A nanobody against a nucleotidyltransferase domain

How does one small protein grip a surface that is both charged and greasy? The site on this nucleotidyltransferase domain-containing protein from Pseudomonadota set aspartates and an arginine among leucines and phenylalanines. Burying those hydrophobic groups pays, but stripping water from a charge is costly unless it finds a partner.

The target sequence: MTGMDLTPEQGATLQVLLRRFLPGVTVWAYGSRVKGTARPYSDLDLMVFTTPAQSSLVSELREALDESNLPFLVDVLVWDDLPASFHRNIEEKYAVVQEGNENQR

The starting nanobody: QVQLVESGGGLVQAEGSLRLSCLVSGDTSNVLVLGWYRQAPGKQREFVARIDVVGYLRYADSVRGRFTISKDNSKKTLYLQMGSLQPEDTAVYYCRLRDFGEYWGQGTQVTVSS

Modelled complex:
Amino acid sequence: MTGMDLTPEQGATLQVLLRRFLPGVTVWAYGSRVKGTARPYSDLDLMVFTTPAQSSLVSELREALDESNLPFLVDVLVWDDLPASFHRNIEEKYAVVQEGNENQR
Amino acid sequence: QVQLVESGGGLVQAEGSLRLSCLVSGDTSNVLVLGWYRQAPGKQREFVARIDVVGYLRYADSVRGRFTISKDNSKKTLYLQMGSLQPEDTAVYYCRLRDFGEYWGQGTQVTVSS
């Protein structure tokens, strides 16, 4: 996981869970782990680009992250749930954790 | 800027209840998460409960079923209703607000006697 201040093991754990619950969904990281100011226990902030039909998958992902061996909290917010002013702040600095596969053809 | 002021702490007997309040002042237009953390003497500050901008709730396993987080947007106040309190709940309780920065209150002491 490039640019997120995670160990390789932590990045692998994150990727397994994202592929399991949100396959093909764009996921961004933001916050201290992207800005280079994170400590080992700092939150990991994720933005997921899910549709309303996927809301149960987001809930299941949150539970799985909570039960994982990651030593920090993982915040998961849905892009379309936030007003436009929040979008601008996140767009200033983020890292792509998972590429969406929209427009496959 | 944002300021957070906790209140409602005190001394309570085991199995008792307390309600903590956190008054939020300042610019709250970009609040992403409001929550409670606690720190017992000699321990690291630990997560207790939080509510995000869309109302999603999370609790630490140690308090699930005993504590309830809530907010009243009209009063700009975050609450923590604590029930079935035990001596291990003794700590300074802190309110935390995350927008794209982070803010903490000064804390309120909760002491649970056996």

Every structure and binding effect I describe was calculated, and none was measured. Residues are numbered sequentially along each chain, without an antibody numbering scheme. All edits were to the binder, and each trial was compared with the baseline, the best design up to that point.

We begin in CDR2, with leucine in place of Asp52. My read was a probable loss in predicted affinity. The aspartate had formed a salt bridge with the target's Arg62 and rested against its Leu77. Leucine cannot pair with a charge, but the complex could not be modelled reliably, so that explanation remained a guess.

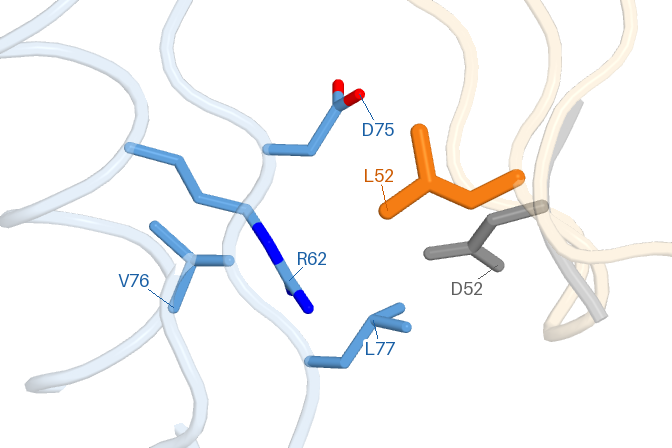
Leucine in place of Asp52 near target Arg62, Asp75 and Leu77, with the old side chain gray, the new one orange and target residues blue. Dashes in these pictures mark polar contacts in a single prediction; a bond that most other predictions lack is treated as absent in the text.

Glycine in place of Phe100, in CDR3, honestly looked like a step backward in the calculation. The ring had lain against the target's Phe86, Asn89 and Ile90. Without it no trustworthy binding geometry emerged, suggesting that it served as an anchor.

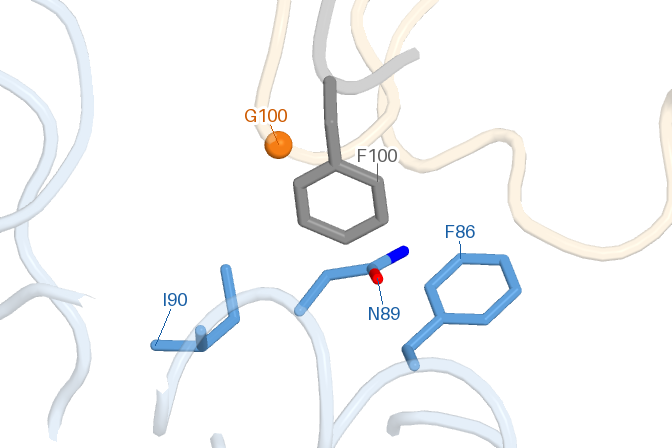
Glycine in place of Phe100, with target Phe86, Asn89 and Ile90.

Lysine in place of Arg98, also in CDR3, made predicted binding stronger and entered the baseline. Both residues formed salt bridges with the target's Asp43, Asp45 and Asp75, so the contacts did not explain the gain. Perhaps the compact ammonium group fitted among the carboxylates more easily.

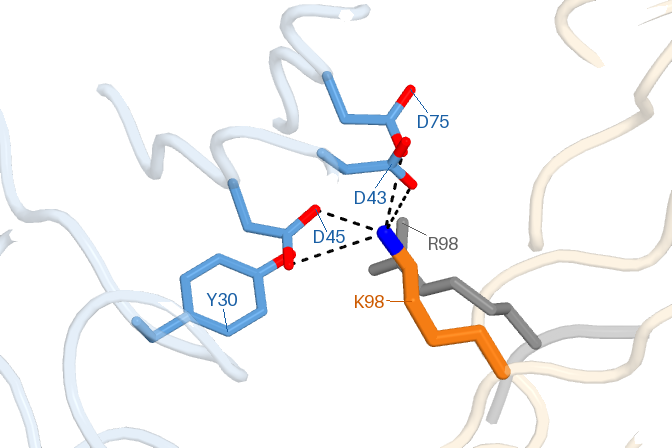
Lysine in place of Arg98, with target Asp43, Asp45 and Asp75.

For serine in place of Val33, in CDR1, the computed effect was favorable, and it was kept. Valine had only grazed the target's Asp75, and serine made no lasting contact. Meanwhile the binder's Arg58 replaced its Arg50 against the target's Leu73, so the benefit may have been indirect.

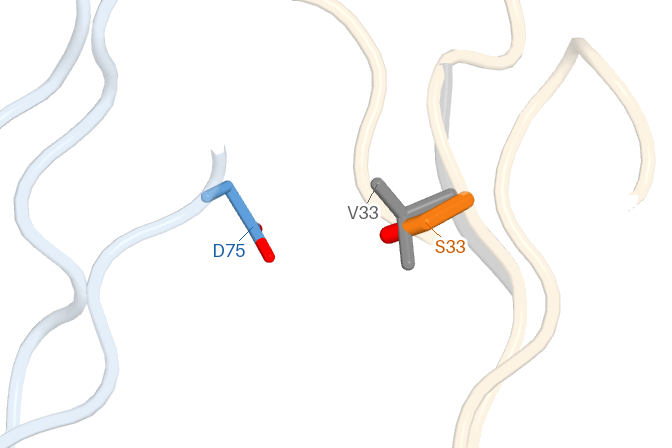
Serine in place of Val33, with target Asp75.

Given isoleucine in place of Val31, arginine in place of Tyr56 and arginine in place of Lys98, the binder's hold was predicted to loosen sharply. Position 31 still just brushed the target's Phe86. Arg56, in CDR2, brought positive charge beside the target's Arg62, and the binder's positions 98 and 58 both lost their pairing with target Asp75. Repulsion was plausible, but the blame could not be apportioned.

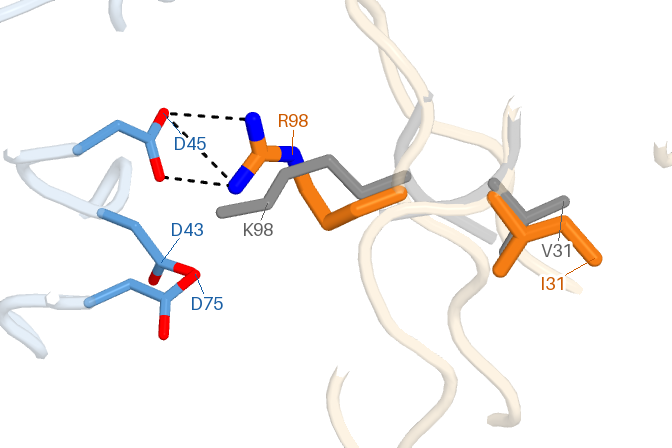
Arginine in place of Lys98 and isoleucine in place of Val31, with target Asp43, Asp45 and Asp75.

With leucine in place of Val53, in CDR2, the modelled binder appeared to underperform the baseline. Valine had nestled against the target's Leu77 and Phe86, whereas leucine reached its Leu82 instead. The longer side chain probably did not fit the original niche.

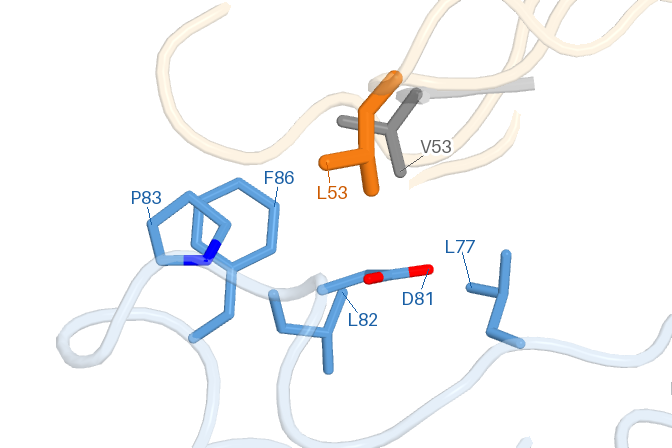
Leucine in place of Val53, with target Leu77, Leu82 and Phe86.

I read glutamate in place of Phe100 as a large loss in predicted affinity. It formed a salt bridge with the target's Lys35 and still touched Asn89, but gave up the ring's packing on Tyr30, Phe86 and Ile90 and approached the like charge of Glu92. An ion pair apparently could not replace that hydrophobic burial.

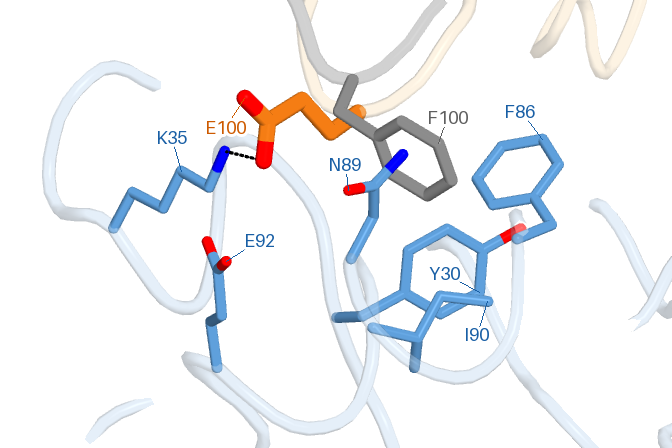
Glutamate in place of Phe100, with target Tyr30, Lys35, Phe86, Ile90 and Glu92.

A CDR1 carrying leucine in place of Asn30, phenylalanine in place of Leu32 and threonine in place of Ser33 looked, frankly, like a long step backward in the model. Position 30 lost its light touch on the target's Ser85, Phe86 and Asn89, position 32 lost its packing on Phe86, and the threonine merely skimmed Asp75. The added bulk may have displaced the loop, though no single edit was isolated.

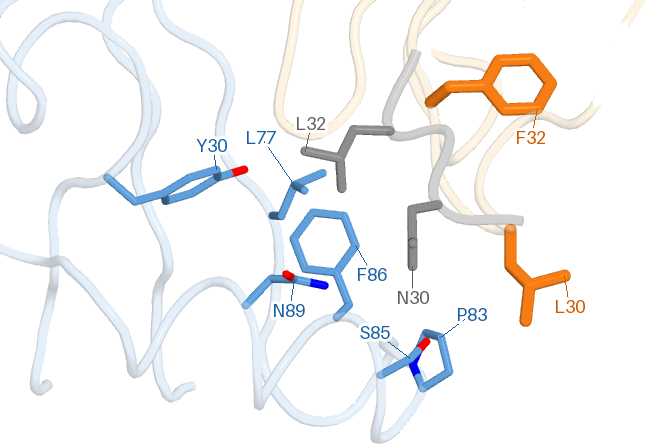
Phenylalanine in place of Leu32 and leucine in place of Asn30, with target Ser85, Phe86 and Asn89.

Serine in place of Asp52 made computed binding much weaker. By now the aspartate only grazed the target's Leu77, and serine held no contact. The binder's Val53 also left Leu77, and its Arg58 left target Asp75, so position 52 may have helped to seat CDR2.

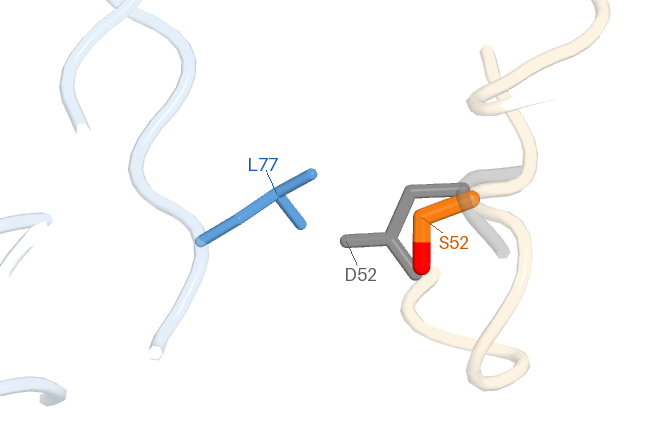
Serine in place of Asp52, with target Leu77.

For glycine in place of Arg58, in CDR2, the predicted effect was about neutral, and the baseline stood. Arginine had bridged to the target's Asp66 and Asp75, leaned on Leu73 and hydrogen-bonded to the Val74 backbone. All of that vanished. New packing by the binder's Arg45 and Trp104 on target Tyr41 may have compensated, or those salt bridges may have been worth little.

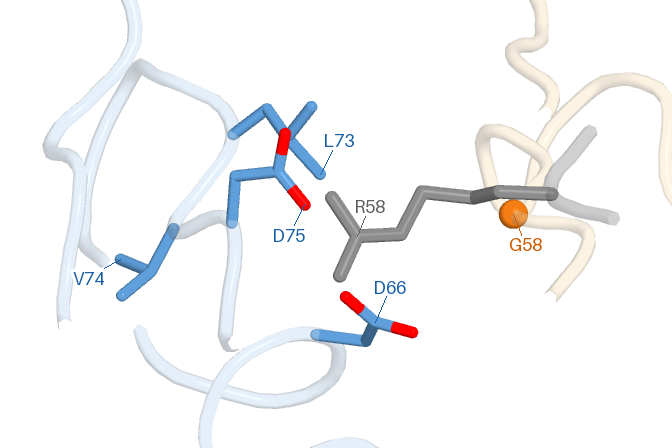
Glycine in place of Arg58, with target Asp66, Leu73, Val74 and Asp75.

Once glutamine stood in place of Leu32, the hold was expected to loosen. Glutamine kept the contact with the target's Phe86 and added its Tyr30, but the binder's Val53 slipped off target Leu77. A polar amide was probably a poorer neighbor for those rings than leucine.

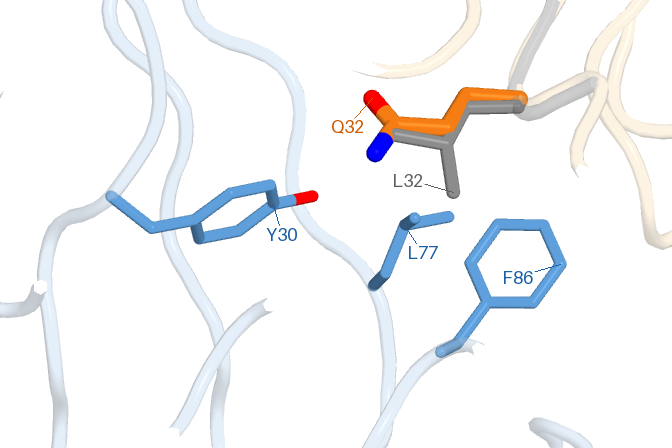
Glutamine in place of Leu32, with target Tyr30, Leu77 and Phe86.

With aspartate in place of Tyr56, the modelled binder appeared roughly to match the baseline, which stayed. You might expect a salt bridge with the target's Arg62, where tyrosine had packed, but no stable contact formed. Distant charge attraction may have offset the lost packing.

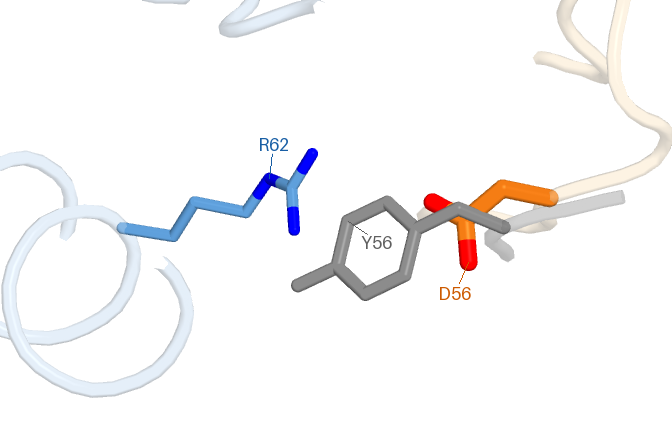
Aspartate in place of Tyr56, with target Arg62.

My read on threonine in place of Lys98 with leucine in place of Phe100 was a steep drop in predicted affinity. Threonine lost the salt bridges and scarcely reached the target's Asp45. Leucine retained the target's Asn89 and Ile90 but missed its Tyr30 and Phe86. Either loss could have been responsible.

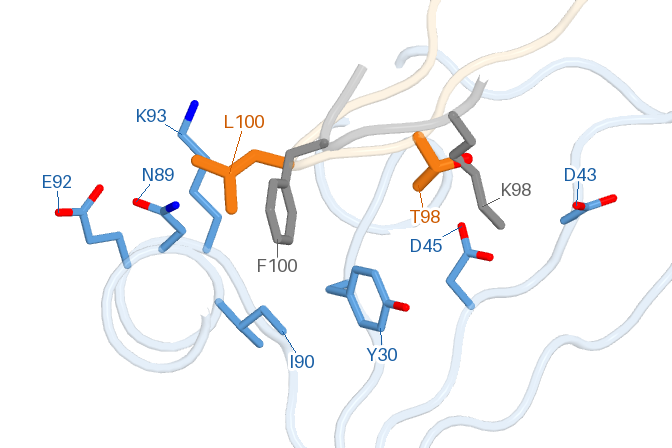
Leucine in place of Phe100 and threonine in place of Lys98, with target Tyr30, Asp43, Asp45, Asn89 and Ile90.

Leucine in place of Asn30 with threonine in place of Val31 honestly looked like an improvement in the calculation, and both were carried forward. Leucine settled against the target's Ser85 and Phe86, which asparagine had only brushed, while position 31 stayed marginal. That packing was the likely gain, although the pair was not separated. Notice that the same leucine had made no lasting contact alongside the binder's Phe32 and Thr33.

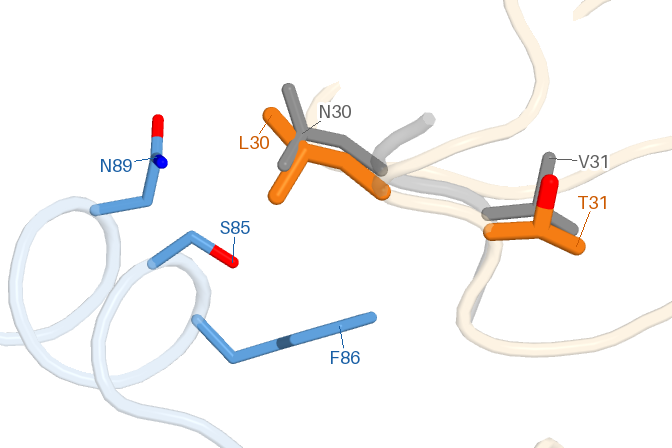
Leucine in place of Asn30 and threonine in place of Val31, with target Ser85, Phe86 and Asn89.

Leucine in place of Asp52, tried on this newer baseline, made predicted binding weaker. It traded a faint contact with the target's Leu77 for packing on its Asp75, perhaps shielding that carboxylate from water with little in return.

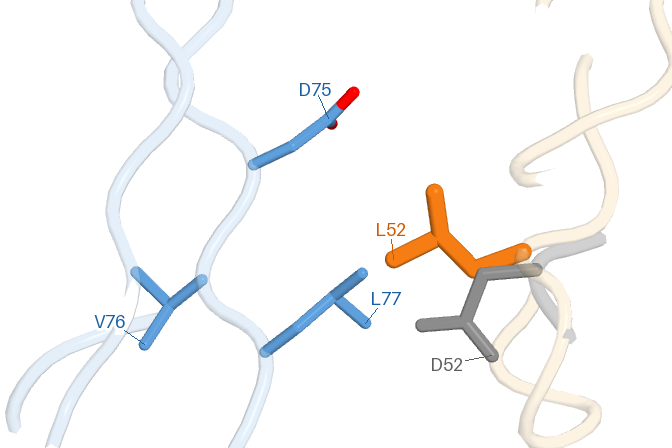
Leucine in place of Asp52, with target Asp75, Val76 and Leu77.

For asparagine in place of Tyr56, the computed effect was unfavorable. The shorter side chain hardly reached the target's Arg62, and the binder's Arg50 and Arg58 lost salt bridges to target Asp43 and Asp75. Aspartate had shed those too without a clear penalty, so the contacts did not settle the cause.

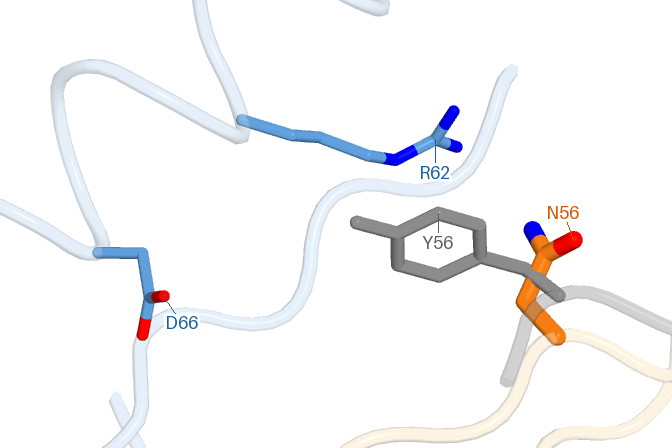
Asparagine in place of Tyr56, with target Arg62 and Asp66.

Provided leucine in place of Asp52, asparagine in place of Tyr56 and threonine in place of Leu57 came together, the hold was predicted to tighten, and this became the baseline. Leu52 now lay against the target's Leu77 as well as Asp75, Asn56 packed on its Arg62, and the binder's Val54 also reached target Leu77. Position 57 made no steady contact before or after. The first two edits had each fared worse alone, so I suspect CDR2 reseated as a unit, though threonine's share was never isolated.

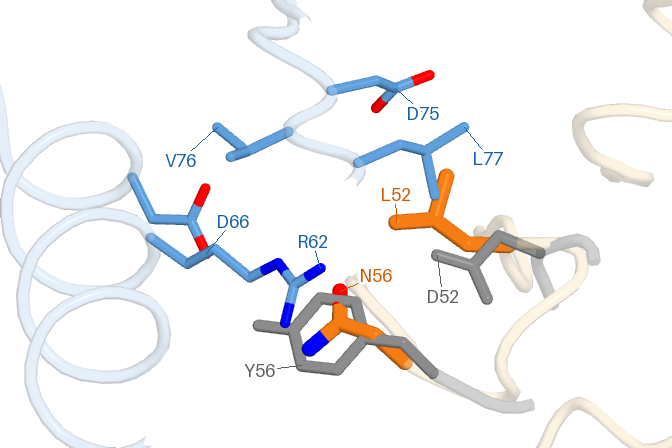
Leucine in place of Asp52 and asparagine in place of Tyr56, with target Arg62, Asp75 and Leu77.

With arginine in place of Asn56, the modelled binder appeared to fall far below the baseline. It still packed on the target's Arg62, but set one positive charge against another. Made alone, this edit supported the earlier suspicion of repulsion.

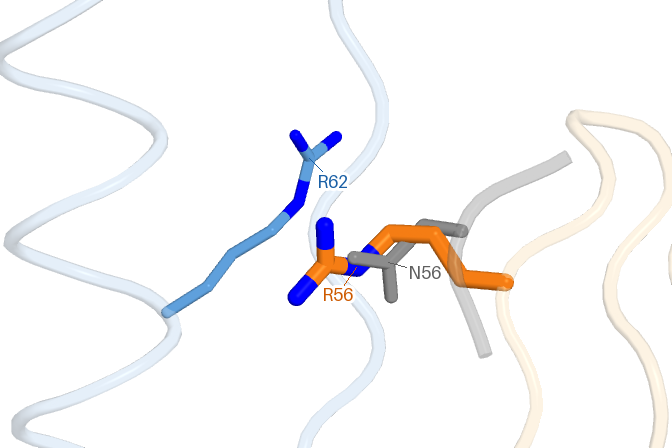
Arginine in place of Asn56, with target Arg62.

I read proline in place of Val54 as a probable loss in predicted affinity. The contact moved from the target's Leu77 to its Asp81, and the binder's Val53 picked up target Leu82. The rigid ring may have bent CDR2 away from a better hydrophobic fit.

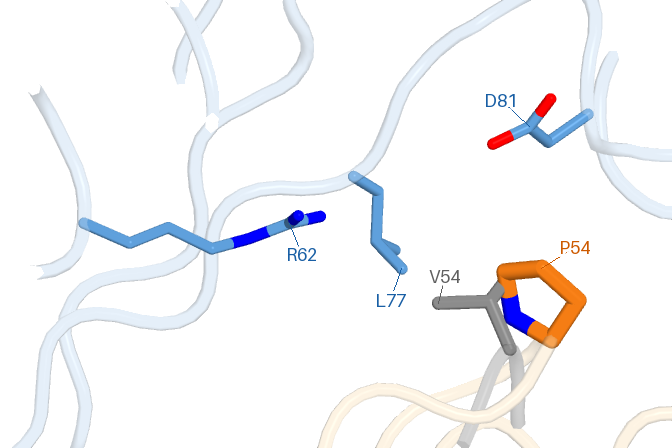
Proline in place of Val54, with target Arg62, Leu77 and Asp81.

The best design overall therefore carried Leu30, Thr31, Ser33, Leu52, Asn56, Thr57 and Lys98. It was predicted to bind far better than the start, with a confidently modelled interface.

Its sequence: QVQLVESGGGLVQAEGSLRLSCLVSGDTSLTLSLGWYRQAPGKQREFVARILVVGNTRYADSVRGRFTISKDNSKKTLYLQMGSLQPEDTAVYYCRLKDFGEYWGQGTQVTVSS

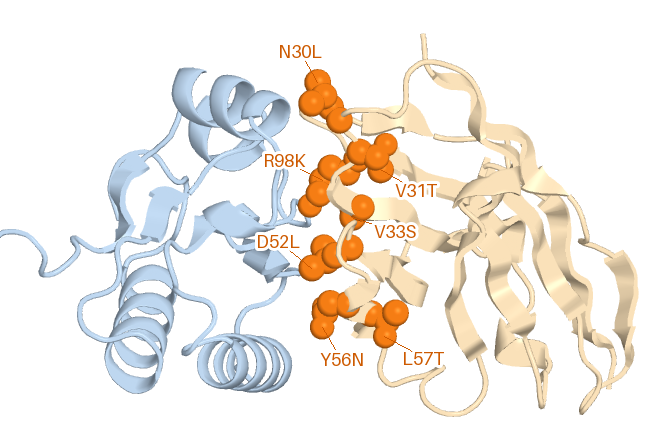
The final complex, with the target pale blue, the binder pale orange and side chains that differ from the start as orange spheres.

So what did this target want? The predictions favored phenylalanine at binder position 100, against the target's Tyr30, Phe86, Asn89 and Ile90, and lysine at 98 among its Asp43, Asp45 and Asp75, with the binder's Arg96 and Arg50 also pairing with that cluster. They favored binder leucines at 30 and 32 on target Phe86, a small serine at 33, and valines at 53 and 54 on target Leu77. Leucine at 52 and asparagine at 56 were favored only in combination, alongside threonine at 57, while the binder's Arg58 seemed dispensable when tested.

The predictions argued against positive charge facing the target's Arg62 and, in the binder, against removing the ring at 100, serine at 52, glutamine at 32, a longer side chain at 53 and proline at 54.